A nonpolar patch bordered by charged side chains poses a double problem: a binder has to cover the greasy surface while accommodating the polar groups around it. The site on this target, a SpoIIAA-like protein from Nannocystis, is such a patch, formed largely by a helix rich in leucine and alanine, with arginines nearby.

Target sequence: MPIAFEELLTPRGRPYVRVAVSGEFGLAEARQFVDSFGKGGPYYMKPSMSVVLRGTEYTSEARKHLQSTGETAPMCTVTSSPLVRAAINLMLRLSGRTGTFRLFGNEPEALAWLDEQISRPPP

The starting design is a helical minibinder of 67 residues: SEARERRAARRALRRLEAGDIDEDDAELYEDPDVARVLRRIRRAAREYGREPFGKEIYIRVLREYLN

Computed backbone of the complex, before any changes:
Amino acid sequence: MPIAFEELLTPRGRPYVRVAVSGEFGLAEARQFVDSFGKGGPYYMKPSMSVVLRGTEYTSEARKHLQSTGETAPMCTVTSSPLVRAAINLMLRLSGRTGTFRLFGNEPEALAWLDEQISRPPP
Amino acid sequence: SEARERRAARRALRRLEAGDIDEDDAELYEDPDVARVLRRIRRAAREYGREPFGKEIYIRVLREYLN
């Protein structure tokens, strides 16, 4: 399945949504994600961790549509590419968006960050 | 491979830090491994609504990646 959702607890017992991403991630998957976390969706304002499995391919249309994601609780993404992570995380810092979205190389670090962000007042 | 990519990233960083070449300079792209690294950085940054960004941003990304 290209996208799968699972409601879980962080190590500190905080609810979050784990989103497993694999295969070809196209516009349909992007719409499902945006709708699920958008106003009126089942995961509106729920913290999340997306886990991008090796070999996942995003279409250009999907990436563009994901940019339409509105206000959310803290989100993170786990991906295996350290070079791409460095580039994106720097762009997020330069745009002042580090409090709500960040990339990590493994799930434990991502969950630790997520727990920290859930405990903080919004910037 | 990751090792090949890291070596190319080190070469790119050394060239950019030397101060006599820009991230757009064609000479930098004659090394196909360096070219691939720079294109991956640009593509990632562009997908998050950022372009163009200058030499200093490439240096910062490379330093973070290699560190």

Every structure here is a computer prediction, and each effect comes from comparing modelled interfaces rather than from measurement. Each round mutates the parent sequence, meaning the best design so far.

Round 1 makes Val61Leu in the binder's fourth helix, where valine rests against the target's Ala86, Ala87 and Leu90. Predicted binding is far weaker, and the parent sequence stays. The variant has no reliable placement on the target, so its contacts cannot be read, but the longer leucine may not fit so close to the target helix.

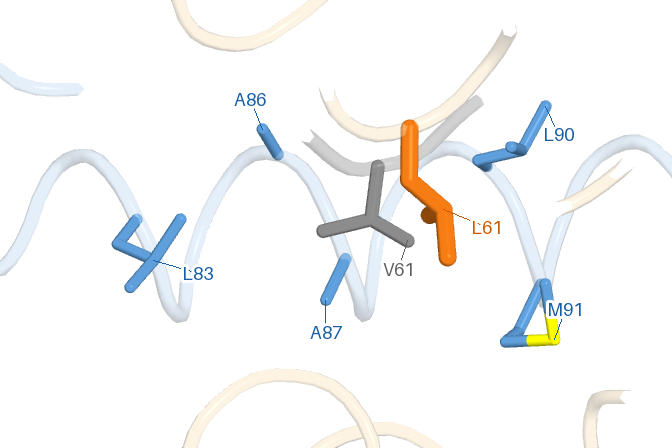
Val61Leu is shown with the old side chain in gray, the new one in orange, and target residues Leu83, Ala86, Ala87, Leu90 and Met91 in blue. Here and below, any dashes link polar atoms that lie close in one sampled model; the text goes by what most predictions agree on, which may be fewer bonds.

Round 2 tries Phe53Ile at a binder loop position with no consistent target contact. Predicted binding becomes stronger, and Ile53 enters the parent sequence. Isoleucine makes no consistent contact either, so the contacts do not explain the gain. An effect on the loop's shape is one possibility.

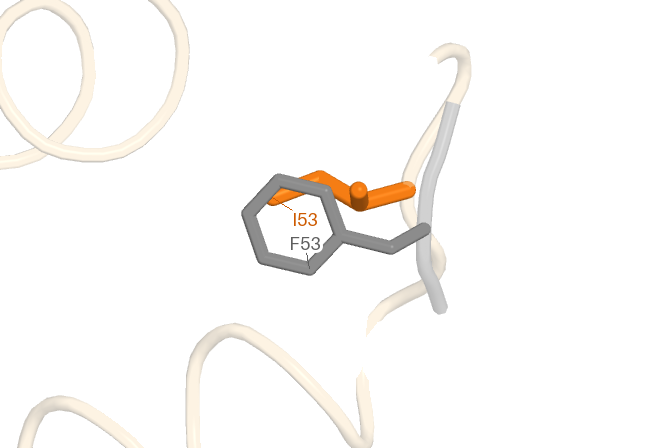
Phe53Ile is shown with no target residue near enough to draw.

Round 3 brings Tyr48Ile to the binder's third helix, where the tyrosine lies against the target's Ile88 and Phe101. The result is stronger predicted binding, and the mutation is kept. Isoleucine touches the target's Ile88, Met91 and Leu92 and forms a backbone hydrogen bond with its Arg97. Among other shifts, binder Arg50 gains a hydrogen bond to target Ser95, binder Ile53 reaches target Met91, and binder Arg60 no longer sits near the like charge of target Arg93. The smaller, branched side chain may let this whole region settle more comfortably.

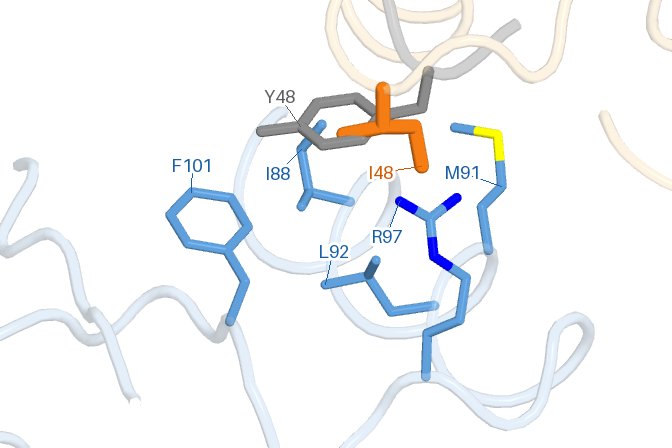
Tyr48Ile is shown with target residues Ile88, Met91, Leu92, Arg97 and Phe101.

In round 4, Ala45Thr changes a third-helix alanine that touches the target's Met91. Binding is predicted to be weaker, so alanine stays. Threonine still meets Met91, but the binder's Arg50 and Ile53 lose their new contacts, and its Val61 trades target Leu90 for Ala86. The extra bulk probably nudges the helices out of position.

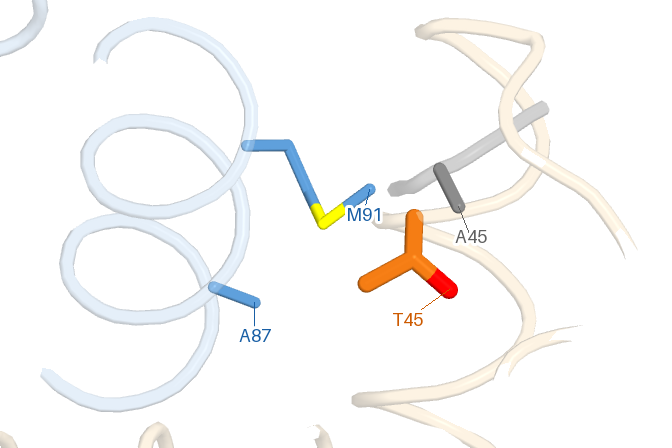
Ala45Thr appears beside target residues Ala87 and Met91.

Round 5 combines Glu5Met and Arg43Trp. In the binder's first helix, Glu5 leans on target Leu83, while in the third, Arg43 lies against the similarly charged target Arg63. The pair weakens predicted binding and is dropped. Methionine only grazes Leu83, tryptophan contacts the target's Arg63 and Val84, and binder Glu2 picks up target Pro82. Removing a likely repulsion is not enough here, although neither mutation can be blamed alone.

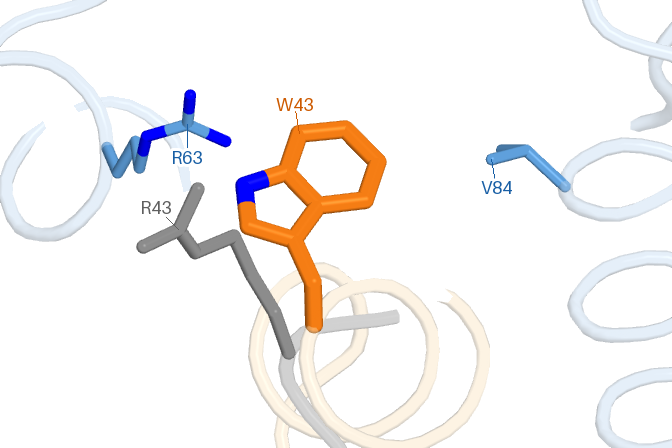
Arg43Trp is shown with target residues Arg63 and Val84.

Round 6 tests Glu47Ser, replacing a third-helix glutamate that forms a salt bridge with target Arg63. Predicted binding is essentially unchanged, and the parent sequence stands. Serine merely brushes the target's Gln67 and Ile88. The bridge seems to add little, as is common where water competes for both charges.

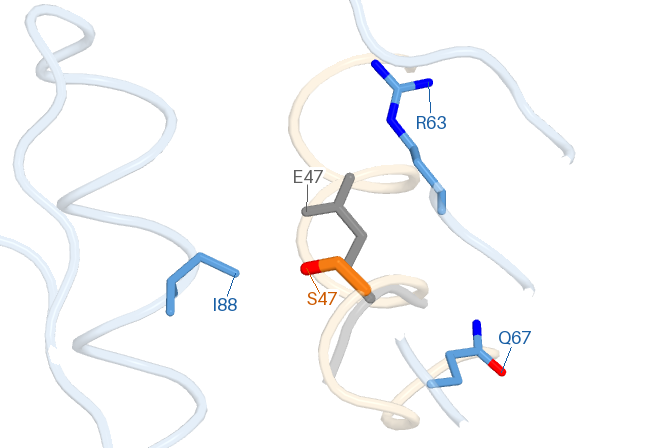
Glu47Ser is shown with target residues Arg63, Gln67 and Ile88.

Round 7 makes Tyr65Ile in the fourth helix, where tyrosine covers the target's Pro82 and Leu83. Predicted binding turns out much weaker, and tyrosine is retained. Isoleucine touches the target's Leu83 and Ala86 but misses Pro82, and binder Ile53 parts from target Met91. Aromatic rings often stack well on proline, which may be what is lost.

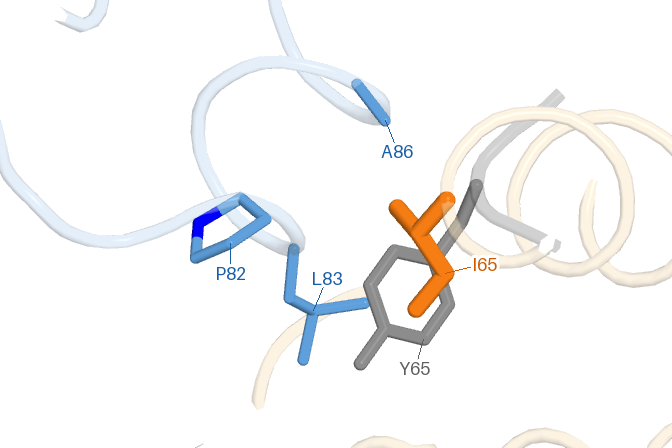
Tyr65Ile appears with target residues Pro82, Leu83 and Ala86.

In round 8, Arg50Gln alters a binder loop residue that lies along target Met91 and hydrogen-bonds to target Ser95. Predicted binding holds about level, and the mutation is not adopted. Glutamine keeps the Met91 contact without the hydrogen bond, suggesting that this bond is dispensable.

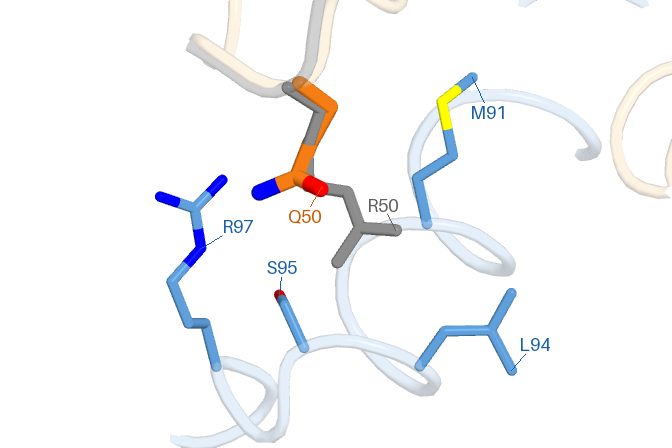
Arg50Gln is shown with target residues Met91, Leu94, Ser95 and Arg97.

Round 9 tries Arg50Met on the same arginine, with its contacts to the target's Met91 and Ser95. There is no appreciable change in predicted binding, so arginine remains. Methionine also keeps only the Met91 contact, while binder Ile53 loses its own. All three side chains tried at position 50 can lay carbon atoms against Met91, which may matter more than the group at the tip.

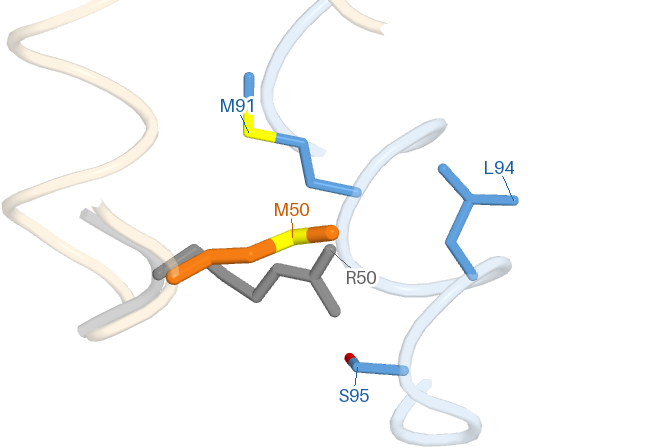
Arg50Met is shown with target residues Met91, Leu94 and Ser95.

Round 10 pairs Ile41Arg with Arg46His in the third helix, where Ile41 presses on target Leu83 and Arg46 hardly reaches target Gln67. Far weaker predicted binding rules the pair out. No dependable complex emerges. Putting a charge into a nonpolar contact at position 41 is a plausible cause, but the two effects are not separated.

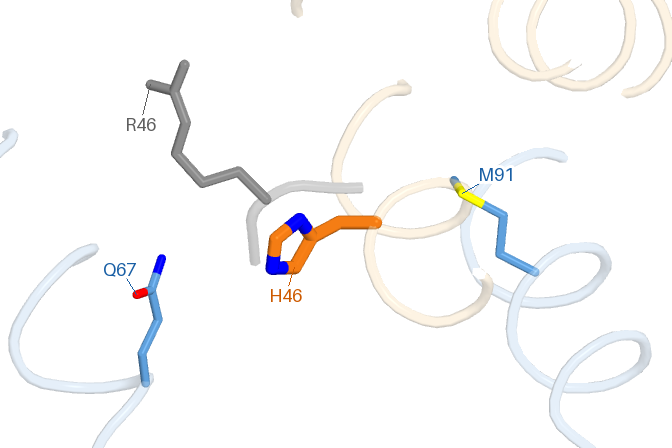
Arg46His, overlaid on the parent's pose, is shown with target residues Gln67 and Met91.

Round 11 introduces Arg40Trp at a third-helix arginine that hydrogen-bonds to target Ser81 and rests on target Leu83. Binding is predicted to be much weaker, and the parent sequence is unchanged. The variant's position on the target is uncertain. A broad, rigid ring may be unable to follow the path of the slender arginine.

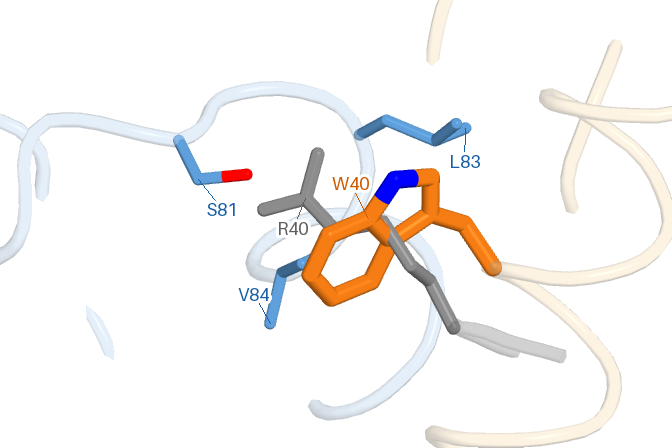
Arg40Trp appears with target residues Ser81, Leu83 and Val84.

Round 12 makes Arg40Tyr, replacing the same partner of the target's Ser81 and Leu83. Predicted binding weakens, though less than with tryptophan, and arginine stays. Tyrosine keeps the Leu83 contact but lacks the hydrogen bond, while binder Ile48 leaves target Ile88 and binder Glu64 leaves target Ala86. Both aromatic results suggest that this position benefits from flexibility and a well-placed hydrogen bond donor.

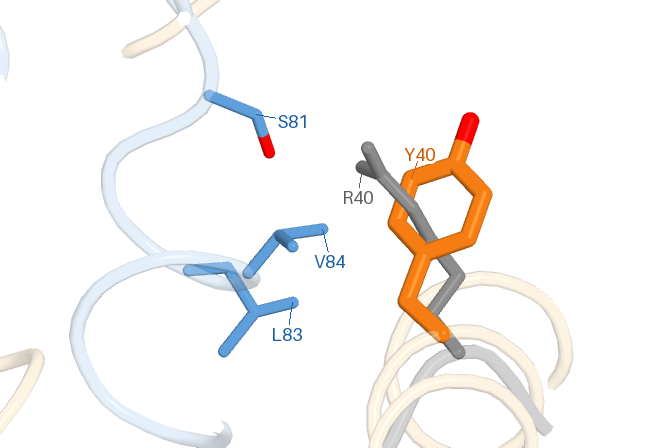
Arg40Tyr appears with target residues Ser81, Leu83 and Val84.

Round 13 reverses two charges in the third helix with Arg39Asp and Arg46Glu. Arg39 has no lasting target contact, and Arg46 only skims target Gln67. Predicted binding is stronger, and both mutations join the parent sequence. Asp39 finds no steady partner, but Glu46 engages several target residues: it forms a salt bridge with Arg63, lies against Arg63 and Lys64, hydrogen-bonds to Ser60 and makes a backbone hydrogen bond with Gln67.

In exchange, binder Glu47 loses its salt bridge, binder Arg42 comes near the like charge of target Arg63, and binder Ile48 slips off the target's Ile88 and Met91. A better charge match with this basic edge probably outweighs those costs, although the credit cannot be divided between the two mutations.

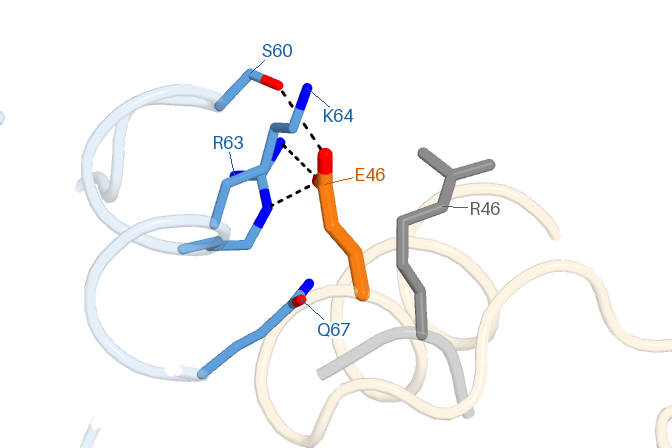
Arg46Glu is shown with target residues Ser60, Arg63, Lys64 and Gln67.

Round 14 combines Ile41Trp and Glu46Gln, changing both the isoleucine on target Leu83 and the glutamate that meets the target's Ser60, Arg63, Lys64 and Gln67. Predicted binding weakens sharply, and neither is kept. The binder cannot be placed with confidence. Crowding at position 41, loss of charge at position 46, or both could be responsible.

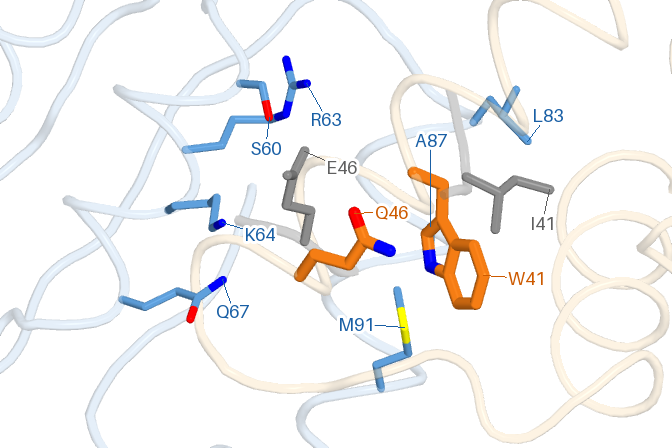
Ile41Trp and Glu46Gln, overlaid on the parent's pose, are shown with target residues including Ser60, Arg63, Lys64, Gln67 and Leu83.

In round 15, Val37Phe enlarges a third-helix valine that also touches target Leu83. The variant is predicted to bind far more weakly and is set aside. It yields no trustworthy contacts, but with several binder side chains already gathered around Leu83, there may be no room for a phenyl ring.

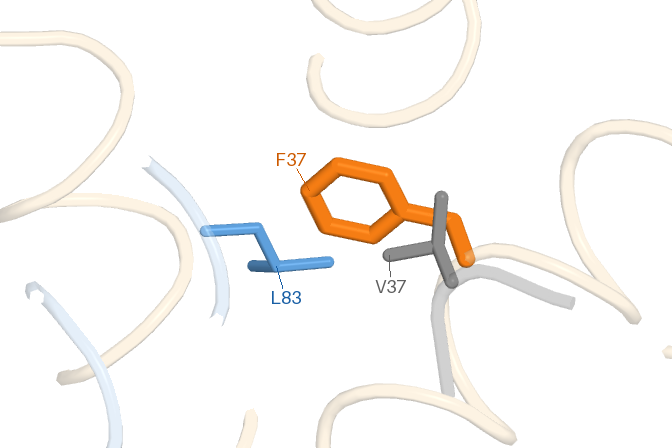
Val37Phe is shown beside target residue Leu83.

Round 16 makes Ile57Trp in the fourth helix, where isoleucine sits against target Met91. Predicted binding is far weaker, so isoleucine remains. No well-defined arrangement is found, and the likeliest reading is that tryptophan overfills the space between the helices.

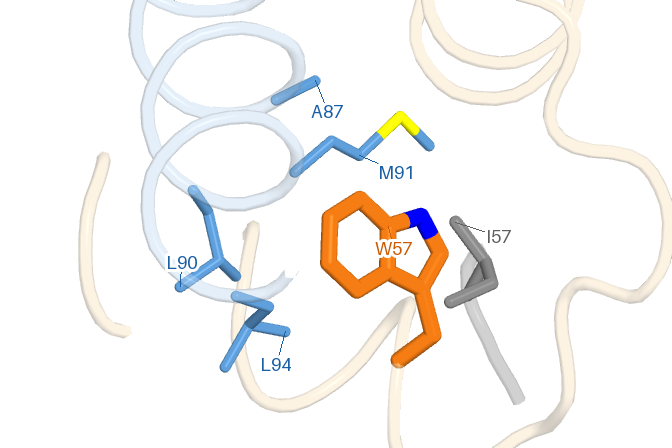
Ile57Trp is shown with target residues Ala87, Leu90, Met91 and Leu94.

The best design overall is the one from round 13. It carries Arg39Asp, Arg46Glu, Tyr48Ile and Phe53Ile, its interface is modelled with confidence, and its predicted binding is far stronger than that of the starting design.

Final sequence: SEARERRAARRALRRLEAGDIDEDDAELYEDPDVARVLDRIRRAAEEIGREPIGKEIYIRVLREYLN

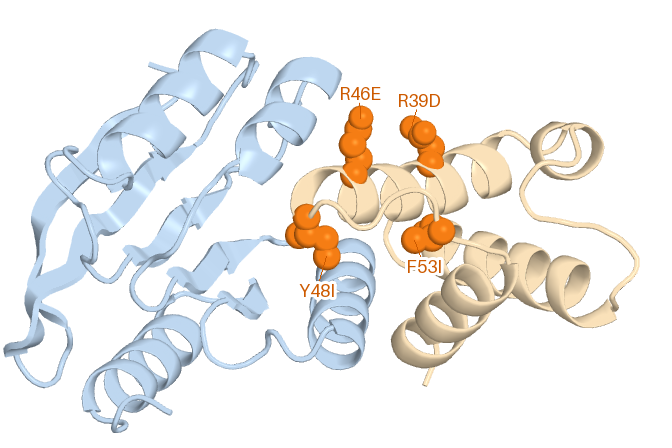
The final complex is shown with the target in pale blue, the binder in pale orange and the mutated side chains as orange spheres.

For this target, the predictions favor a closely fitted nonpolar center. The binder's Val37 and Ile41 meet target Leu83, flanked by an aromatic Tyr65 over target Pro82 and a flexible Arg40 that hydrogen-bonds to target Ser81. Along the target's Ala87, Leu90 and Met91, they favor the binder's small Ala45 and compact Ile57 and Val61. Isoleucine is also preferred to the original aromatic rings at binder positions 48 and 53.

At the basic edge around target Arg63 and Lys64, the predictions favor a more acidic binder, with Glu46 making the direct contacts and Asp39 accompanying it. Binder positions 47 and 50 tolerate the replacements tried. The changes to avoid are added bulk at binder positions 37, 45, 57 and 61, aromatic rings at 40, loss of the ring at 65 and, on the evidence of paired mutations only, a charged or very large side chain at 41.